# Fitting a minibinder to the C-terminal domain of CapF

A phenylalanine sat in a long loop near the end of the target chain, offering an aromatic ring among charged neighbours. The target was a bacterial protein containing the C-terminal domain of the capsular polysaccharide assembling protein CapF.

Target sequence: MFREPHDILEMELHSDERGRLNEVLRHIDHGIPSGGQLYVFTINPGFRRGDHYHTYKREWFTCVSGEAIVLVEDKEGNKKKILLSSEKPAVFYCGPYTSHALINKGDVEAVVVSYGSHQHDPDEPDTYAKFIEYGEDL

The starting minibinder, 88 residues long: MSLLDQVLELLAEGNEDPAFYEGGRLTPRAVEAVRERAAGLSPEELRELLEALAESMEGKPLGDVKLRQSASNTARVIMIIMRELRKR

A model of the two together, with the target as the first chain:
Amino acid sequence: MFREPHDILEMELHSDERGRLNEVLRHIDHGIPSGGQLYVFTINPGFRRGDHYHTYKREWFTCVSGEAIVLVEDKEGNKKKILLSSEKPAVFYCGPYTSHALINKGDVEAVVVSYGSHQHDPDEPDTYAKFIEYGEDL
Amino acid sequence: MSLLDQVLELLAEGNEDPAFYEGGRLTPRAVEAVRERAAGLSPEELRELLEALAESMEGKPLGDVKLRQSASNTARVIMIIMRELRKR
Repeated sequence: MFREPHDILEMELHSDERGRLNEVLRHIDHGIPSGGQLYVFTINPGFRRGDHYHTYKREWFTCVSGEAIVLVEDKEGNKKKILLSSEKPAVFYCGPYTSHALINKGDVEAVVVSYGSHQHDPDEPDTYAKFIEYGEDL
Repeated sequence: MSLLDQVLELLAEGNEDPAFYEGGRLTPRAVEAVRERAAGLSPEELRELLEALAESMEGKPLGDVKLRQSASNTARVIMIIMRELRKR
């Protein structure tokens, strides 16, 4: 189970001559609601995505290629920095009212798979801007 | 007009000046212009601008296409300012 307001769970990486495999989401065992939306985004070196929060939507992120730094700020202003690397798979959870941004400070493209608790509705996106400043991270 | 005022005017909601915007996004020329002007600001001026920009975008509902583009453009400018501060 992922804890509020945000959490991270390391995933076991299986490797052999064919390549690598790790699980991302276990709906029942991890308490992740079904009926949401799965999507993929990329972040080029030196760029960031996110800088927002939701009021009821929950999101889970994992980096499947490259790496990204997650900046997170809960509604009480507590900030944290977490590395998501494809070399040490983990799933980052972000709950309601917790702002988040993903930054690629590496030198290769980062590929992130994301699951949201709700399918995107353009009439009710539940997404609000919040830029997260954390020390020297861009 | 101060460099601070110039950046705020550039990012003003509804600005569609084709010299600086294409498809609602800051052009590479606009981004370079911001970078050059930020290089001329003191650390104190950079922090003042950073705080003003972060406050201006906070809480914007990103479902509105224009507000989402505005927040994205503002975030791009904030990143330039933070990079400039890091050099100091």

That phenylalanine, F131, met the binder's third and fourth helices, while the loop between them formed backbone hydrogen bonds with target T127 and A129. All structures and changes in binding here were computed, and none was confirmed by measurement. Each design added one mutation to the parent sequence, meaning the best one found so far.

## The binder's loop and helices

E58P replaced a glutamate in the binder's loop that lay against target K130 and formed a salt bridge with it. The design was predicted to come out far behind the parent sequence and was dropped. No reliable bound structure emerged. Proline removed the charge and restricted the backbone, and either could have been responsible.

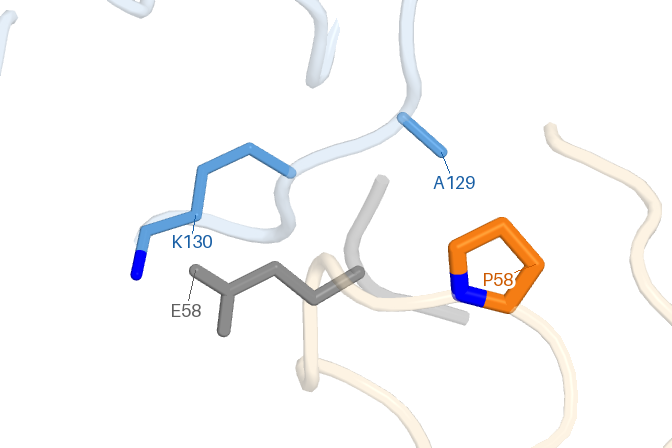
E58P laid onto the earlier design's pose, with the old side chain gray, the new one orange, and target A129 and K130 blue. These views use one predicted model apiece and draw its polar contacts as dashes; the text counts only contacts that most of the models share.

R29E reversed a charge on the second helix, where the arginine had no lasting contact with the target. It left predicted potency about the same and was not kept. The glutamate also stayed out of the interface, which probably explained the indifference.

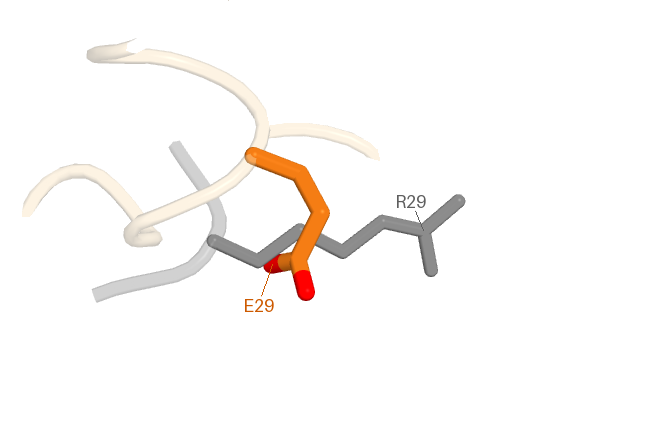
R29E, with no target residue near enough to draw.

M82V shortened a fourth-helix side chain that rested on target F131 and L138. The computed verdict was neutral, so methionine stayed. Valine held only L138. Binder M57 and A75 also lost F131, but L50 and A54 picked it up and L85 reached L138, so the changes may have cancelled out.

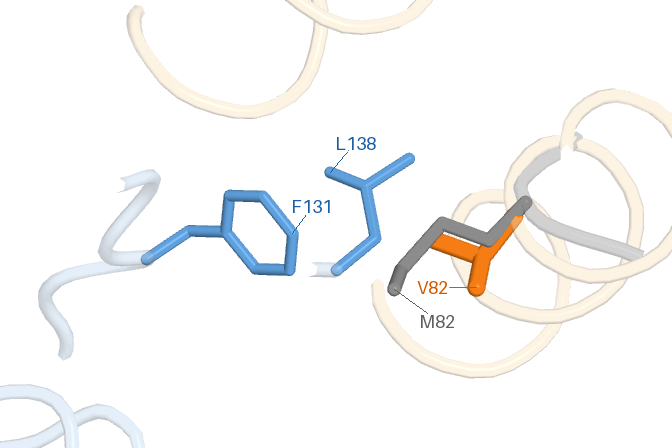
M82V beside target F131 and L138, with the old binder laid onto the new pose.

L50S swapped a third-helix leucine that only grazed target E133. This design was expected to finish ahead, and it became the parent sequence. Serine formed a hydrogen bond to E133, and binder R83 gained one to the backbone of target G46. A hydroxyl plausibly suited the acidic neighbour better than a hydrocarbon did.

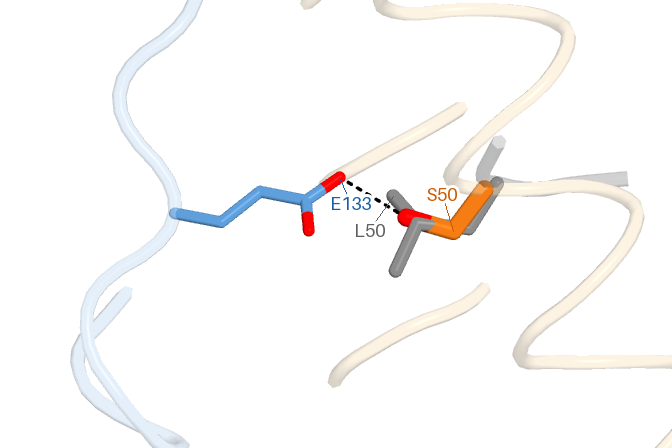
L50S next to target E133.

## Around target D51 and T127

A75V enlarged a fourth-helix alanine that touched target F131. The mutation made the binder more potent in the prediction and was carried forward. Valine kept F131 and also reached target R48 and D51, while binder R47 gained a salt bridge with E133. The added methyl groups probably filled space that alanine had left open.

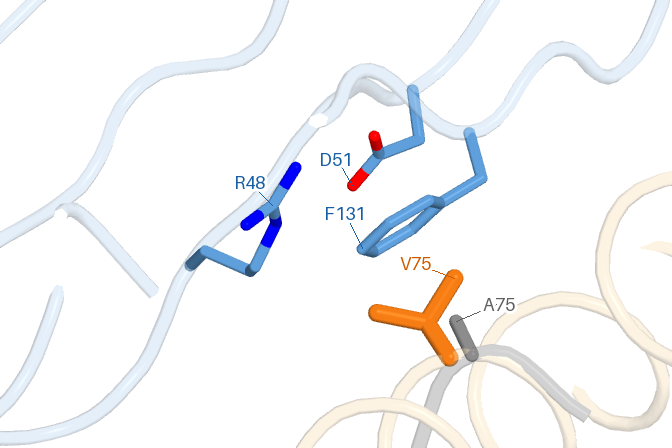
A75V with target R48, D51 and F131.

L62Y changed a loop leucine that lay across target T127, Y128 and A129 and shared a backbone hydrogen bond with T127. The predicted verdict was a loss, and leucine stayed. Tyrosine kept that bond, added hydrogen bonds to the backbone of target G50 and D51, and touched H52, but gave up Y128. The ring may have fitted too awkwardly for its new bonds to pay off.

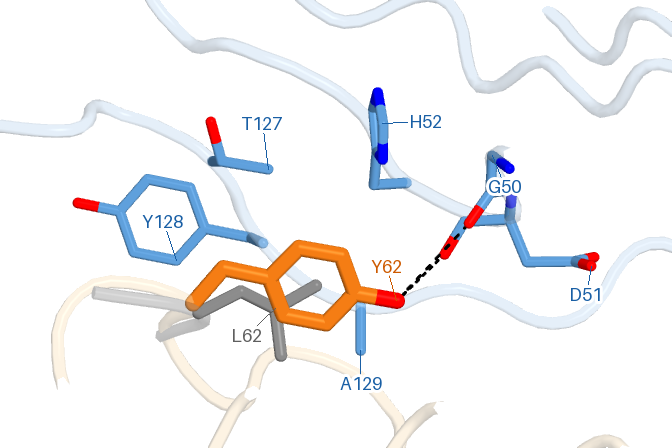
L62Y among target G50, D51, H52, T127, Y128 and A129.

V75P replaced the binder valine that contacted target R48, D51 and F131. It was predicted to trail the parent sequence and was set aside. Proline kept D51 and F131 but lost R48. Farther away, binder R47 and M82 lost target E133, and R83 lost L138. Proline cannot donate a backbone hydrogen bond, so it may have disturbed the helix.

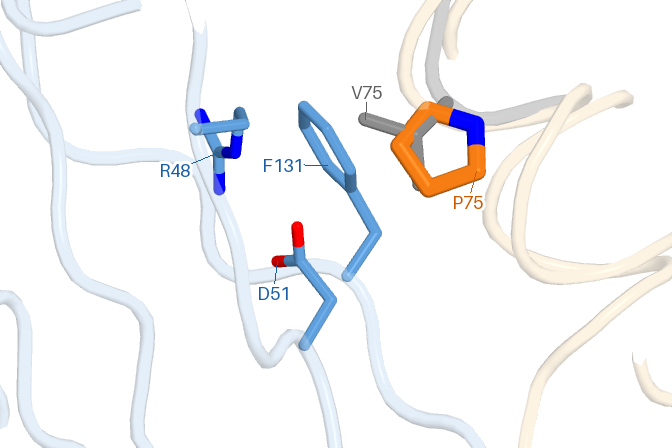
V75P with target R48, D51 and F131.

L62V trimmed the loop leucine lying on target T127, Y128 and A129. The modelled binder was neither more nor less potent, and the mutation was not adopted. Valine preserved those contacts and the backbone bond, although binder M57 slipped off F131. A smaller aliphatic side chain was apparently enough here.

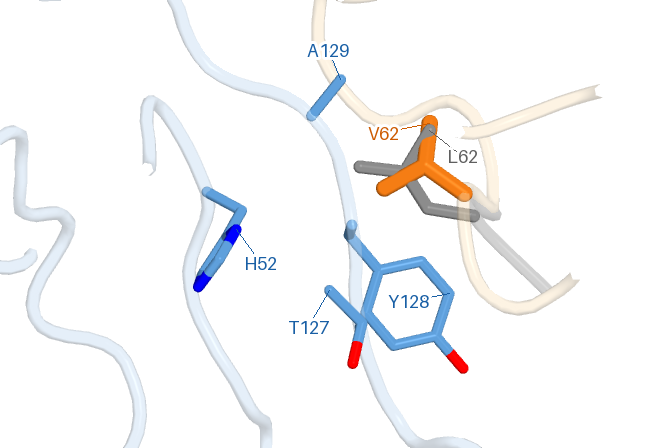
L62V near target H52, T127, Y128 and A129.

L62W put tryptophan in place of the same leucine, against the same three target residues. The computed verdict was a large loss, and the design was discarded. Tryptophan kept all of leucine's contacts, and only the contact between binder R83 and target L138 disappeared, which hardly explained so big a drop. Taken with tyrosine and valine, the result suggested that this position tolerated bulky rings poorly.

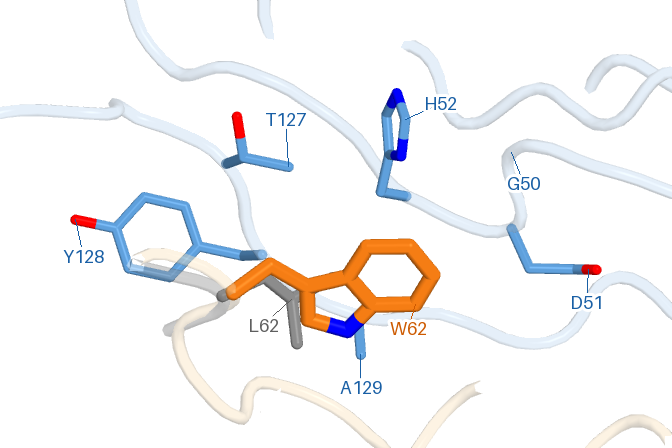
L62W among target G50, D51, H52, T127, Y128 and A129.

## The scaffold and the third helix

G23D altered a glycine in an earlier binder loop that made no consistent contact with the target. The design was expected to finish level with the parent sequence, which stayed unchanged. Aspartate found no partner on the target either, and the loop seemed to accept a side chain.

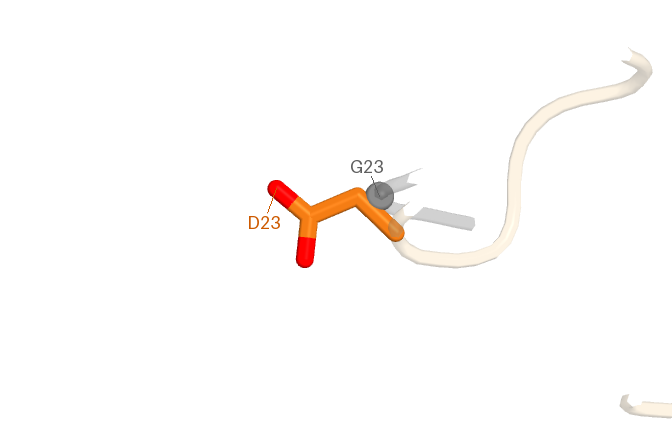
G23D, with no target residue close enough to show.

M57T replaced a third-helix methionine that leaned on target F131. It lowered predicted potency and was rejected. Threonine only brushed target A129, while binder R47 lost its salt bridge to E133 and V75 lost D51. Threonine is shorter and less comfortable in a helix, which may have loosened the surrounding fit.

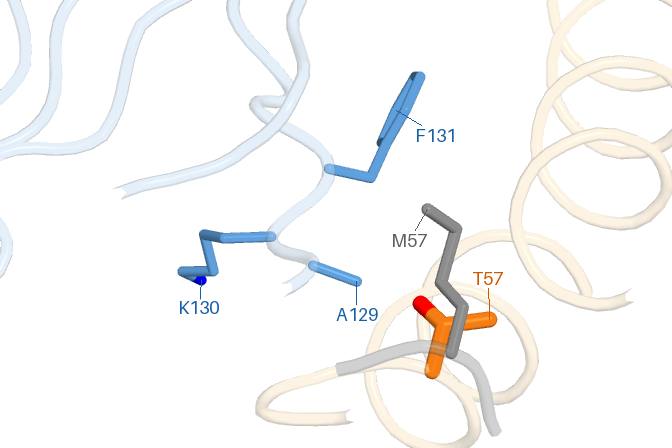
M57T beside target A129, K130 and F131.

V7I added a carbon to a first-helix valine outside the interface. The predicted verdict was neutral, and valine was retained. Isoleucine did not engage the target either, so this mild change probably had little way to affect binding.

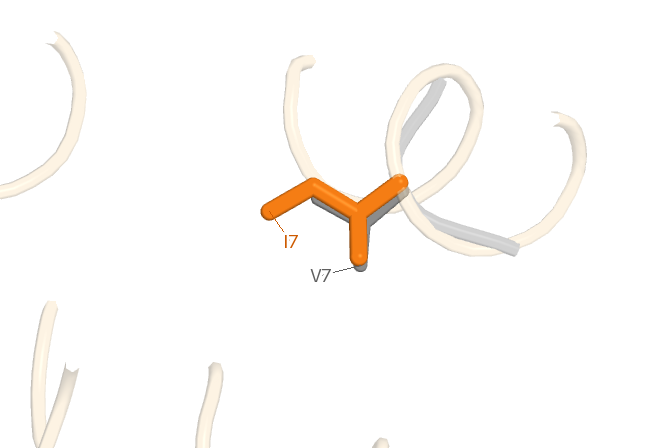
V7I, with no target residue within drawing range.

## Along target F131 to L138

M79V shortened a fourth-helix methionine that rested against target R48. It was predicted to come out ahead and joined the parent sequence. Valine made only glancing contact with target R48, F131 and L138, and binder M57 lost its contact with F131. These contacts did not explain the gain, though a compact side chain may have been easier to accommodate.

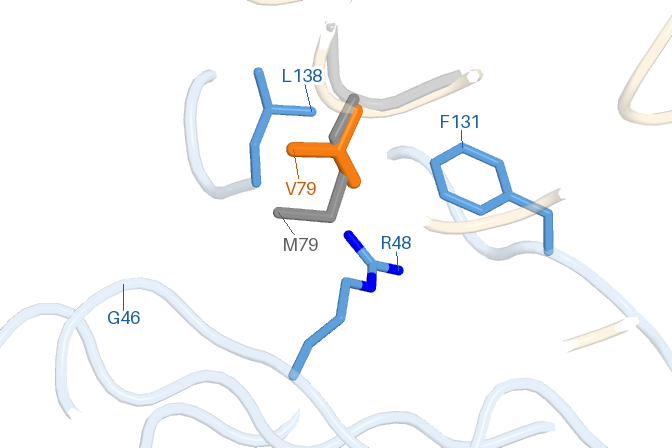
M79V with target G46, R48, F131 and L138.

R86M removed a fourth-helix arginine that formed a salt bridge with target E133, hydrogen bonded to the backbone of G135 and lay against E136. Computed potency was essentially unchanged, so arginine stayed. Methionine contacted E136 and L138, and nonpolar packing may have made up for the lost polar bonds.

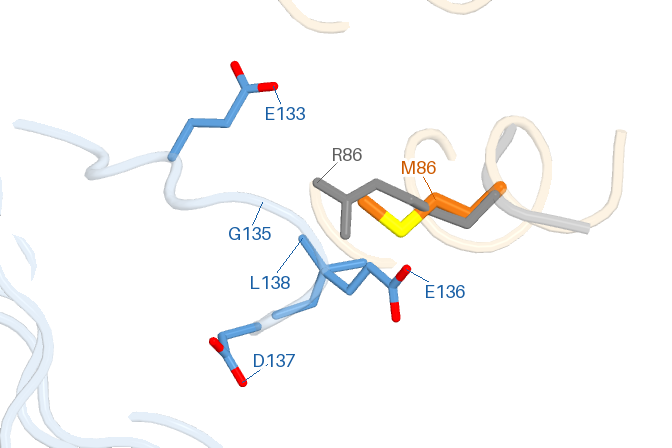
R86M near target E133, G135, E136, D137 and L138.

M82L changed the binder methionine that by then touched target F131, E133 and L138. The predicted verdict was a gain, and leucine was carried forward. Its partners were the same, so the contacts alone gave no explanation. Leucine may have offered less flexibility than methionine while keeping the reach that valine had lacked in an earlier parent sequence.

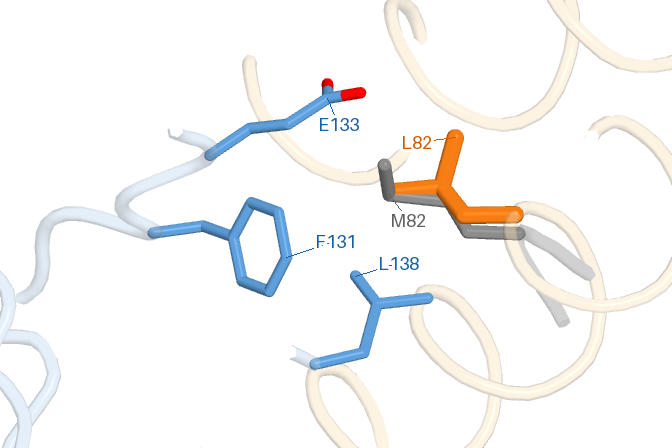
M82L with target F131, E133 and L138.

A54Q lengthened a third-helix alanine that sat against target F131. The design was expected to come out level and was not kept. Glutamine held F131 and added a hydrogen bond to target E133. Binder V79 settled onto F131 while R86 lost L138, so the gains and losses perhaps balanced.

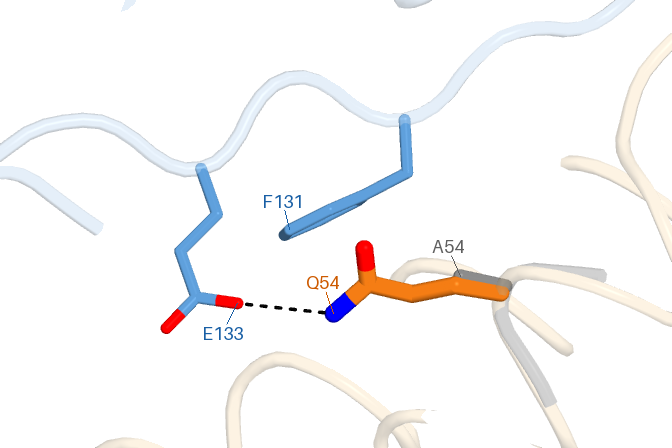
A54Q beside target F131 and E133.

## The whole interface

The best design combined L50S, A75V, M79V and M82L. It had a confidently modelled interface and was predicted to bind far better than the starting minibinder.

Final sequence: MSLLDQVLELLAEGNEDPAFYEGGRLTPRAVEAVRERAAGLSPEELRELSEALAESMEGKPLGDVKLRQSASNTVRVIVIILRELRKR

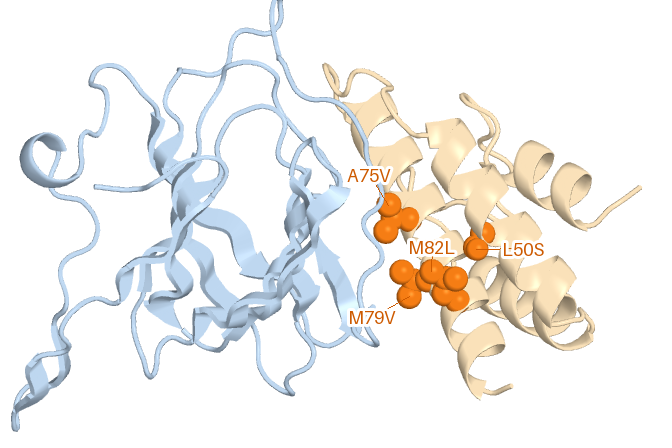
The final complex, with the target pale blue, the binder pale orange, and side chains that differ from the start as orange spheres.

The predictions favored compact aliphatic side chains on the fourth helix: valine at binder positions 75 and 79, and leucine at 82. Binder V75 and L82 joined A54 and I78 around target F131, with V75 extending to R48 and D51 and L82 to E133 and L138. Near target E133 they favored serine over leucine at position 50, although its hydrogen bond was not among the final contacts. Binder R47 and R86 supplied salt bridges to E133, but methionine served about as well at 86.

Along target T127 to K130, the favored designs kept the backbone hydrogen bonds of binder G59, K60 and L62, glutamate at 58 for K130, and methionine at 57. Position 62 suited leucine or valine. The choices to avoid were proline at 58 or 75, threonine at 57, and large aromatic rings at 62, even when a ring brought extra hydrogen bonds.